# Shaping a nanobody against a hemerythrin domain

The target is a hemerythrin domain-containing protein from an Anaerolineales bacterium.

Target sequence: MLTWTEAISTGVDTIDKEHQMLFGKFNELEEALSSRSMDKAGEILGFLWFYSDLHFTEEEREMEAKHCPLAEINKREHDIFRRQFGNFYEEWQNGNESIGFFRAVYIELEKWLLFHITEVDSHLQFNT

Starting nanobody: QVQLVESGGGSVQAGGSLRLSCAASGSNFRIYVMAWFRQAPGKGREGVAVIYEGTFYADAVKGRFTISQDNAKNTLYLQMNSLKPEDTAMYYCAAEVLVYDDDGGETYRYKIYWGQGTQVTVSS

This is the structural model for those sequences.
Amino acid sequence: MLTWTEAISTGVDTIDKEHQMLFGKFNELEEALSSRSMDKAGEILGFLWFYSDLHFTEEEREMEAKHCPLAEINKREHDIFRRQFGNFYEEWQNGNESIGFFRAVYIELEKWLLFHITEVDSHLQFNT
Amino acid sequence: QVQLVESGGGSVQAGGSLRLSCAASGSNFRIYVMAWFRQAPGKGREGVAVIYEGTFYADAVKGRFTISQDNAKNTLYLQMNSLKPEDTAMYYCAAEVLVYDDDGGETYRYKIYWGQGTQVTVSS
């Protein structure tokens, strides 16, 4: 379960709201998996696939505009995420629809999201 | 199988408006998430808007673009107002779709489909 707090605020209202949206949808995915609602899990994964690109683009623009020293690392991390999520989605499309697979996807996305927000995105605070 | 076809692109002066459409067709499918993406020359493809239990927009288009859908027609729209030269790009429709087999819905697959794109050109 992901919980957004002021300790991980970026200092940019739009980015913070997008992080809160991501946490909320990620927690909805966890609830869907716990209740074995695979239709809902599939819906949420598709949403996260499309929405994450909107979020990454906005975050990249903010880091560049604020001359954040981590801007290039941030873009690289986003590209890694895009490839990893794409690989998960392709395996799903090729017939892996088990709850064990979806839980593995959840675990990897949670690890990446927590690390990225706490170690990369929080540095926006230094420039607002 | 599902097919997405965009239309409504074209050339317009800065400050003008265009409305893009994306029609989904096929059999045994249900649409869950729909989105517009765009790709400017020499740049990567980027998300523009997503519709799923609400609407979400790239910051660059907030207040100017409106995503909507007509579920009865399986059609996605993008109303583009106050267009800028920076909006010039190929616009792609995308959807996450649940595709059912002909076994009463017992077997299904989630698939992402992309349209071929429609060009939008905004001159200053």

The site is mostly helical. The target's Phe47, Phe50, Tyr89 and Trp92 offer aromatic surfaces near Gly42 and Gly46, bordered by charged residues such as Lys40 and Glu43.

All structures and outcomes here are computed predictions, untested by experiment. Numbering is sequential along each chain and follows no antibody scheme. Substitutions are always in the binder, and each variant is built on and compared with the running best, initially the starting nanobody.

## The aromatic face

What happens when Phe56Gln, Glu96Phe and Tyr110Leu come together?

Prediction: They are expected to hurt greatly. Originally, Phe56 rests on the target's Met21, Phe47 and Tyr51, Glu96 hydrogen-bonds to its Tyr89, and Tyr110 to its backbone at Met38 and Asp39. The variant has no reliable placement, and the blame cannot yet be divided.

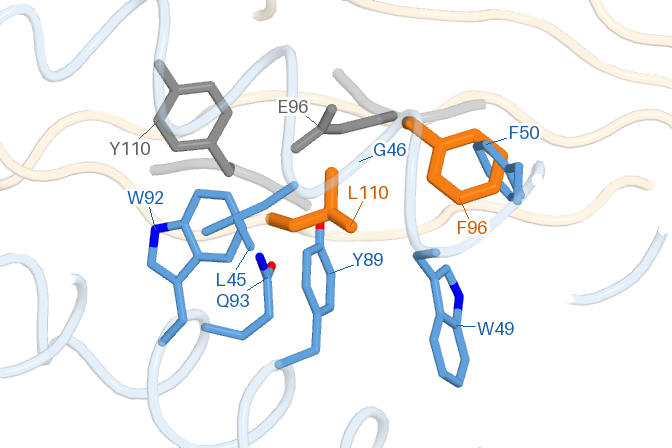
Tyr110Leu and Glu96Phe are laid onto the earlier pose, with old side chains gray, new ones orange, and target residues including Phe50, Tyr89 and Trp92 blue. Throughout, dashed lines are the polar contacts of just the one model drawn; the text counts only contacts that most of the models share.

How about Glu96Tyr with Arg109Asn, both in CDR3?

Prediction: The effect is strongly negative, leaving the binding mode uncertain. Arg109 only grazes the target, so replacing Glu96 with a ring beside target Gly46 is the likelier cause, though unproven.

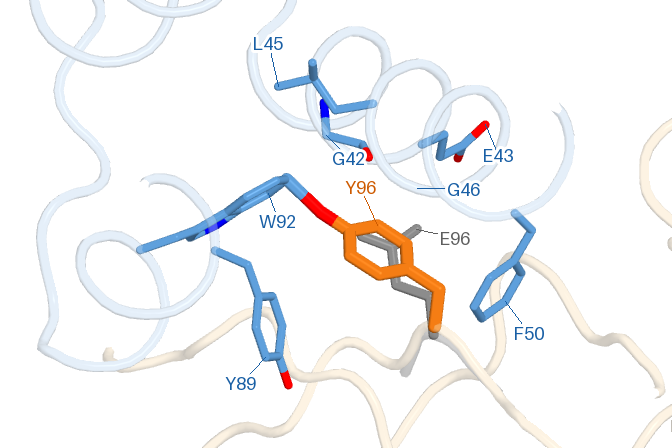
Glu96Tyr appears near target Gly46, Phe50 and Tyr89.

What follows from Val33Leu and Tyr52Ala?

Prediction: The pair is expected to hurt badly, and no dependable complex emerges. Leucine may crowd target Phe47 and Phe50, where valine fits, while alanine cannot make Tyr52's hydrogen bonds to target Lys40 and Glu43.

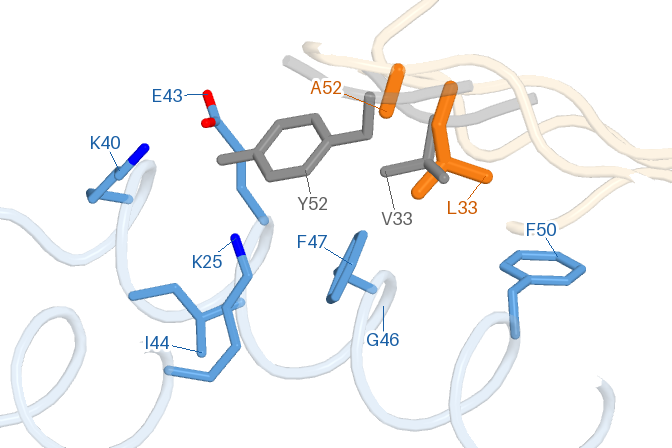
Val33Leu and Tyr52Ala face target Lys40, Glu43, Phe47 and Phe50.

And Ala94Asn with Tyr108His?

Prediction: The effect is strongly negative, with no trustworthy pose. Ala94 sits against target Phe50, where a larger, polar amide may fit poorly. Tyr108 merely brushes target Asp39 and Glu97, but its replacement could contribute.

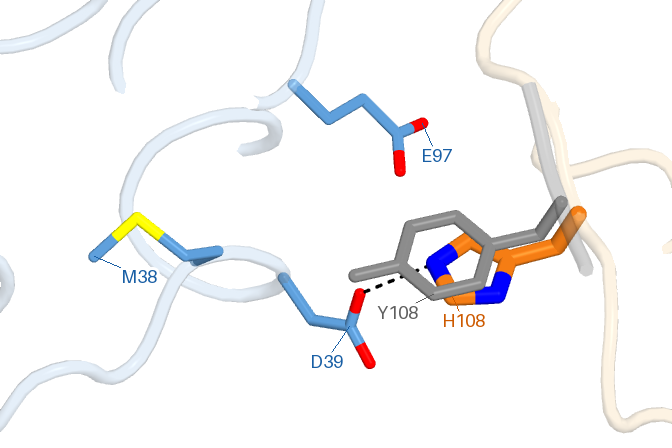
Tyr108His is shown with target Met38, Asp39 and Glu97.

What does Phe56Gln do alone?

Prediction: It is expected to hurt greatly. Putting a polar amide where a ring meets target Met21, Phe47 and Tyr51 is enough to unsettle the complex, suggesting that this CDR2 position is a hydrophobic anchor.

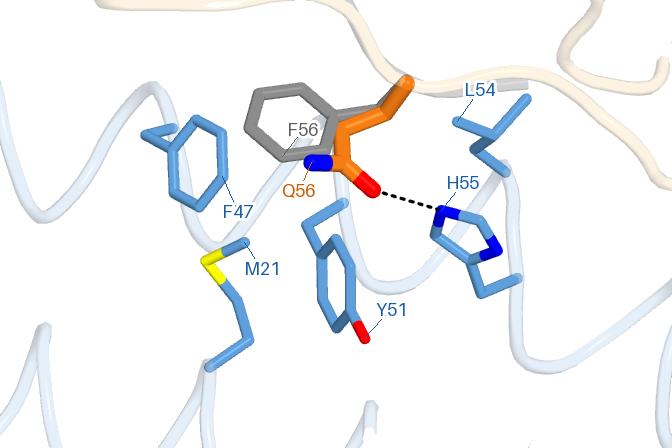
Phe56Gln lies near target Met21, Phe47 and Tyr51.

## The core and its polar rim

How do Arg30Phe, Val50Ala and Tyr108Arg fare?

Prediction: Their effect is negative. Arg108 gains a salt bridge to target Asp39, but Ala50 loses valine's contacts with target Phe47, Phe50 and Leu54, and Phe30 finds no lasting partner. The binder's Tyr52 also loses its bond to target Lys40. The new charge pair apparently cannot repay these losses.

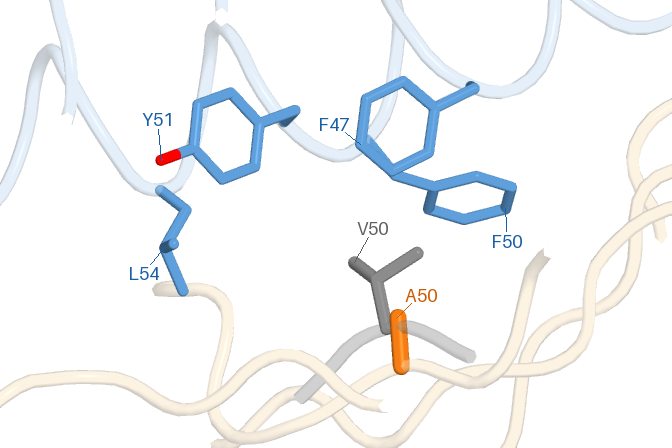
Val50Ala faces target Phe47, Phe50 and Leu54.

What about Arg109Lys with Tyr110Ser?

Prediction: The effect is roughly neutral, and the variant is not kept. Lys109 forms a salt bridge with target Glu97, while Ser110 touches target Glu43 and Trp92 without tyrosine's hydrogen bonds. The nanobody shifts, gaining contacts with target Met21 and Lys25 as its framework releases target Asp53, perhaps an even trade.

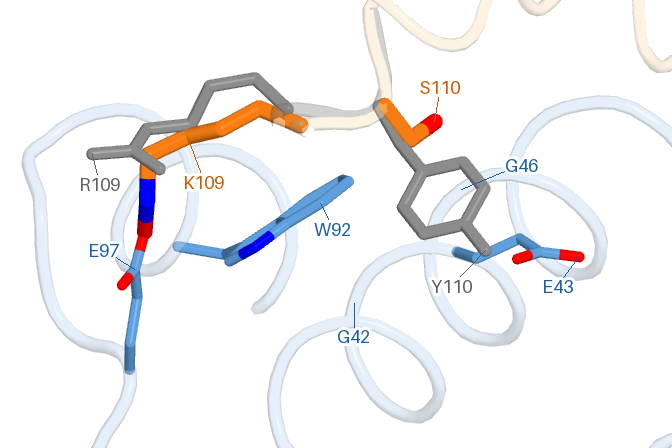
Tyr110Ser and Arg109Lys appear near target Glu43, Trp92 and Glu97, with the old binder laid onto the new pose.

How does CDR1 respond to Val33Gln?

Prediction: The substitution is expected to hurt. Glutamine still contacts target Phe47 and Phe50 and adds hydrogen bonds to the target backbone, but the binder's Tyr52 loses its bond to target Lys40. Burying an amide may cost more than its bonds return.

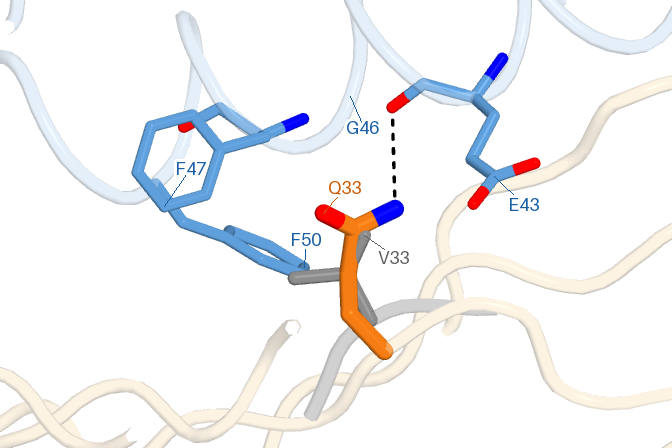
Val33Gln sits beside target Glu43, Phe47 and Phe50.

What comes of Lys111Tyr and Ile112Thr?

Prediction: The effect is strongly negative, and the nanobody cannot be placed reliably. Lys111 originally touches target Gln93, and Ile112 lies against target Trp49, Phe50 and Tyr89, rings that smaller, polar threonine probably covers less well.

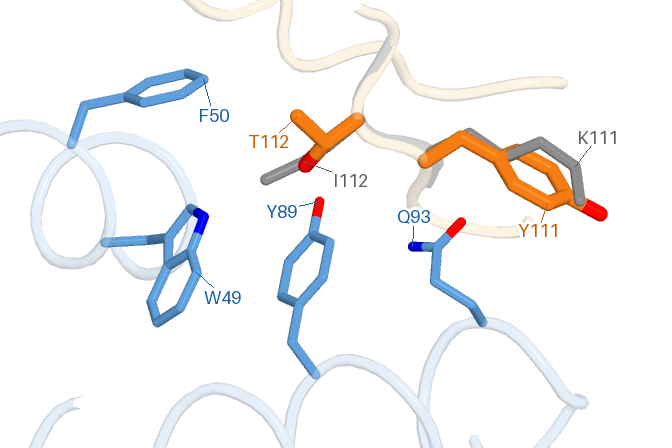
Ile112Thr and Lys111Tyr are overlaid on the earlier pose near target Trp49, Phe50, Tyr89 and Gln93.

What would you expect from Tyr52Arg?

Prediction: It is expected to hurt severely, leaving no settled pose. Arginine could in principle pair with target Glu43, but it would also approach target Lys40 and give up ring packing against target Phe47. Tyrosine seems better suited to this mixed surface.

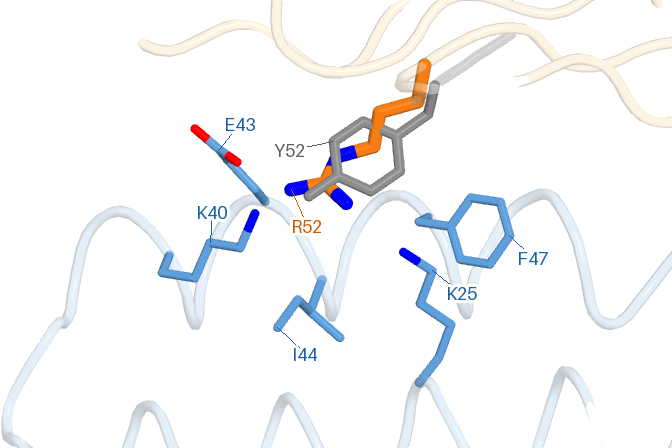
Tyr52Arg is laid onto the earlier pose beside target Lys40, Glu43 and Phe47.

And Lys111Tyr by itself?

Prediction: The effect is strongly negative, again without a reliable complex. Lysine's contact with target Gln93 hardly explains so large a loss. It does mean the earlier pair cannot be held against Ile112Thr.

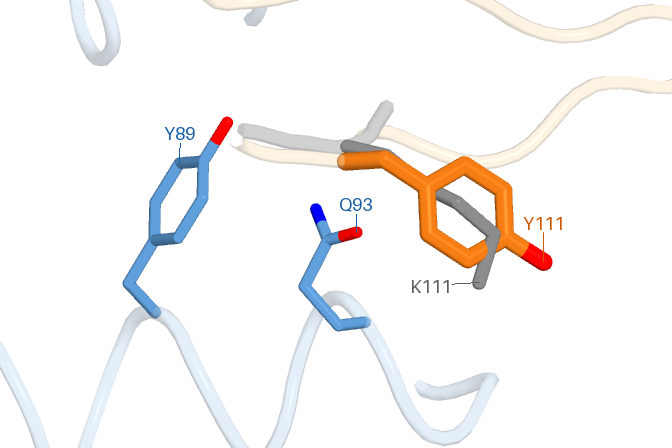
Lys111Tyr is overlaid on the earlier pose near target Tyr89 and Gln93.

Where do Arg30Tyr and Glu96Lys lead?

Prediction: They are expected to hurt greatly, and the placement becomes uncertain. Arg30 only skims target Glu43, whereas lysine reverses Glu96's charge and cannot accept a hydrogen bond from target Tyr89. Neither substitution is isolated here.

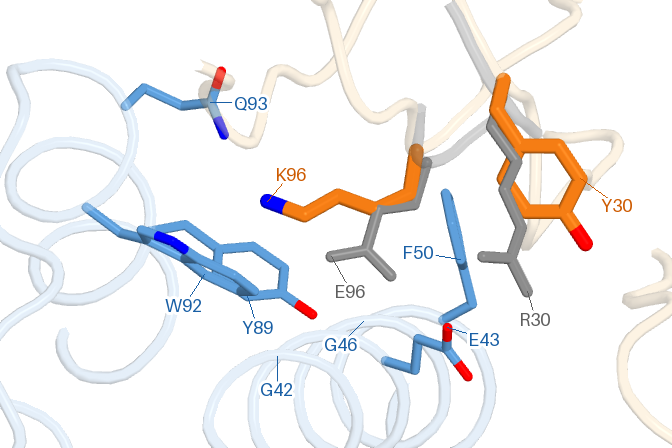
Glu96Lys and Arg30Tyr appear with target Glu43, Gly46 and Tyr89.

## CDR3 and the neighboring loops

What do Leu98Gln, Tyr100Leu and Thr107Pro bring?

Prediction: The effect is positive, and all three enter the running best. None of the old residues holds the target steadily, and among the new ones only Gln98 brushes it, at Asp39. Contacts with target Met38 and Gln93 are even lost elsewhere. The contacts do not explain the gain, though altered loop shape or stiffness might.

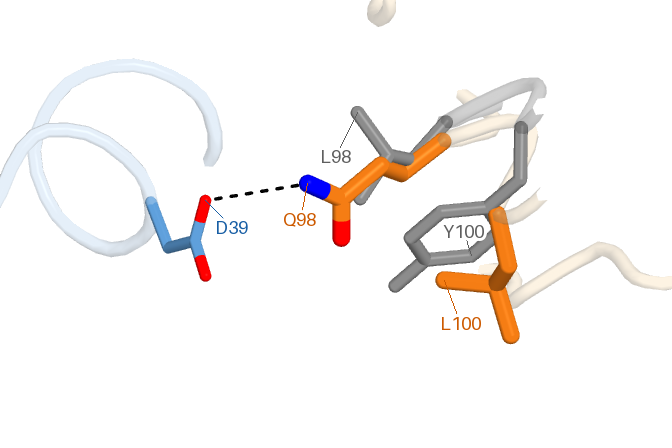
Leu98Gln and Tyr100Leu are shown with target Asp39.

How does Glu96Phe fare on this background?

Prediction: It is expected to hurt. The ring keeps contact with target Gly46 and reaches target Gly42, Phe50 and Trp92. Glutamate's hydrogen bond to target Tyr89 disappears, although the binder's Ile112 backbone takes up that partner. Broader packing is evidently insufficient here.

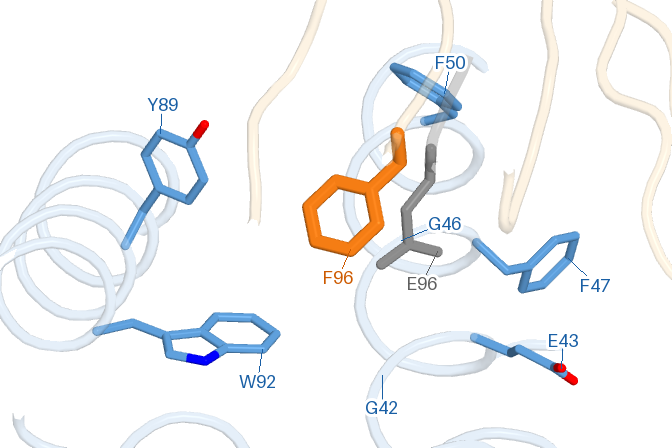
Glu96Phe sits among target Gly42, Gly46, Phe50, Tyr89 and Trp92.

What if Tyr32Ala accompanies Glu96Phe?

Prediction: Together they are expected to help, and both join the running best. Phe96 again meets target Gly46, Phe50 and Trp92. Ala32 largely gives up tyrosine's contact with target Glu43, which now forms a salt bridge with the binder's Arg30. Since Glu96Phe alone is unfavorable, Tyr32Ala makes the difference in this setting, perhaps by freeing space.

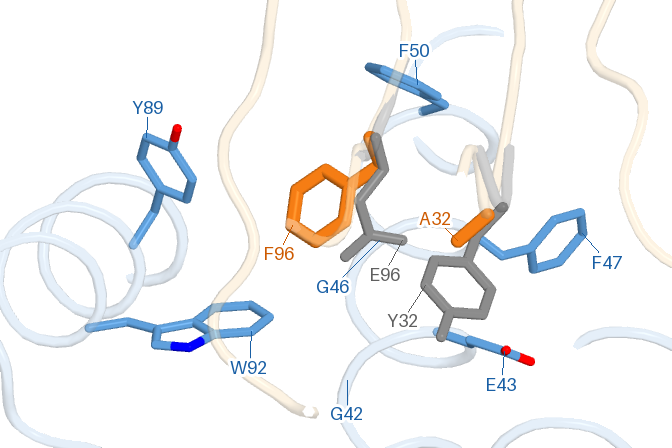
Glu96Phe and Tyr32Ala appear near target Glu43, Gly46, Phe50 and Trp92.

What happens with Arg30Gly and Val50Ile?

Prediction: The effect is strongly negative, with no dependable binding mode. Glycine removes the salt bridge to target Glu43, and isoleucine may overfill the space beside target Phe47, Phe50 and Leu54. Either could be responsible.

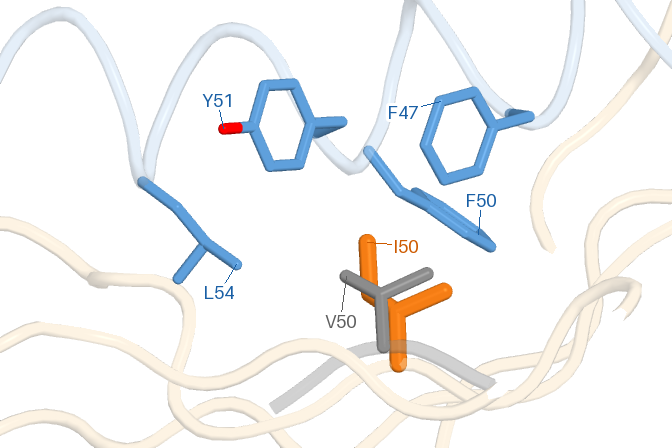
Val50Ile is laid onto the earlier pose against target Phe47, Phe50 and Leu54.

How about Phe56Leu?

Prediction: It is expected to hurt greatly. Leucine still touches target Met21, Phe47 and Tyr51, so lost partners are no explanation. Taken with Phe56Gln, this suggests that the patch wants a broad, flat ring as well as hydrophobicity.

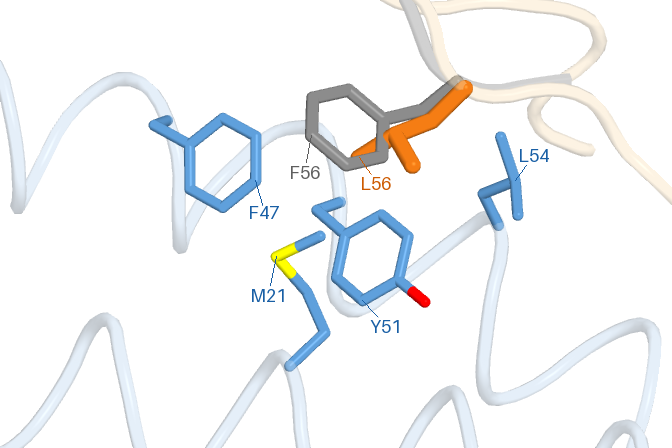
Phe56Leu faces target Met21, Phe47 and Tyr51.

What does Phe96Trp do?

Prediction: Its effect is positive, making this the running best. Tryptophan retains packing against target Gly46, Phe50 and Trp92, adds target Tyr89, and hydrogen-bonds to the backbone of target Gly42. The glycines probably leave room for the larger ring, whose NH supplies a donor that phenylalanine lacks.

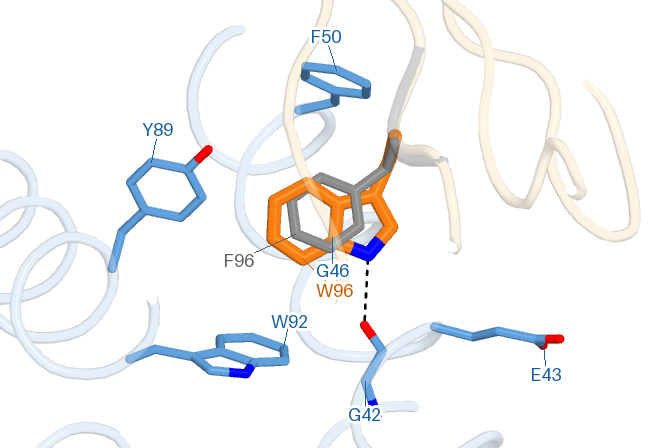
Phe96Trp sits among target Gly42, Gly46, Phe50, Tyr89 and Trp92.

## The whole interface

The overall best carries Tyr32Ala, Glu96Trp, Leu98Gln, Tyr100Leu and Thr107Pro. Its predicted improvement over the start is large, and its interface is modelled with confidence.

Final nanobody: QVQLVESGGGSVQAGGSLRLSCAASGSNFRIAVMAWFRQAPGKGREGVAVIYEGTFYADAVKGRFTISQDNAKNTLYLQMNSLKPEDTAMYYCAAWVQVLDDDGGEPYRYKIYWGQGTQVTVSS

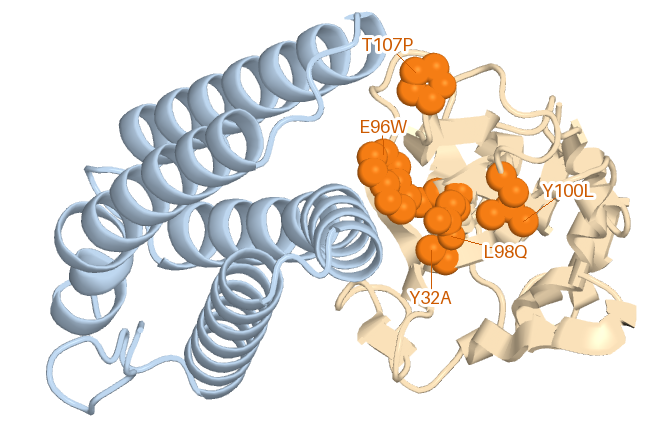
The final complex shows the target in pale blue, the binder in pale orange, and side chains that differ from the start as orange spheres.

The predictions favor a binder that covers the target's aromatic face with closely fitted side chains. That means Phe56 against target Met21, Phe47 and Tyr51, Tyr52 joining ring packing to hydrogen bonds, and compact, nonpolar Val33, Val50 and Ala94 around target Phe50. They favor tryptophan at binder position 96 in the company of a small Ala32, with Arg30 pairing with target Glu43. The binder's Gln98, Leu100 and Pro107 are supported only as a group.

They disfavor glutamine or leucine at binder position 56, arginine at 52, glutamine at 33 and tyrosine at 111, and, less certainly, resizing Val50. On this surface, an added salt bridge or hydrogen bond is not expected to help if the core packing is sacrificed to obtain it.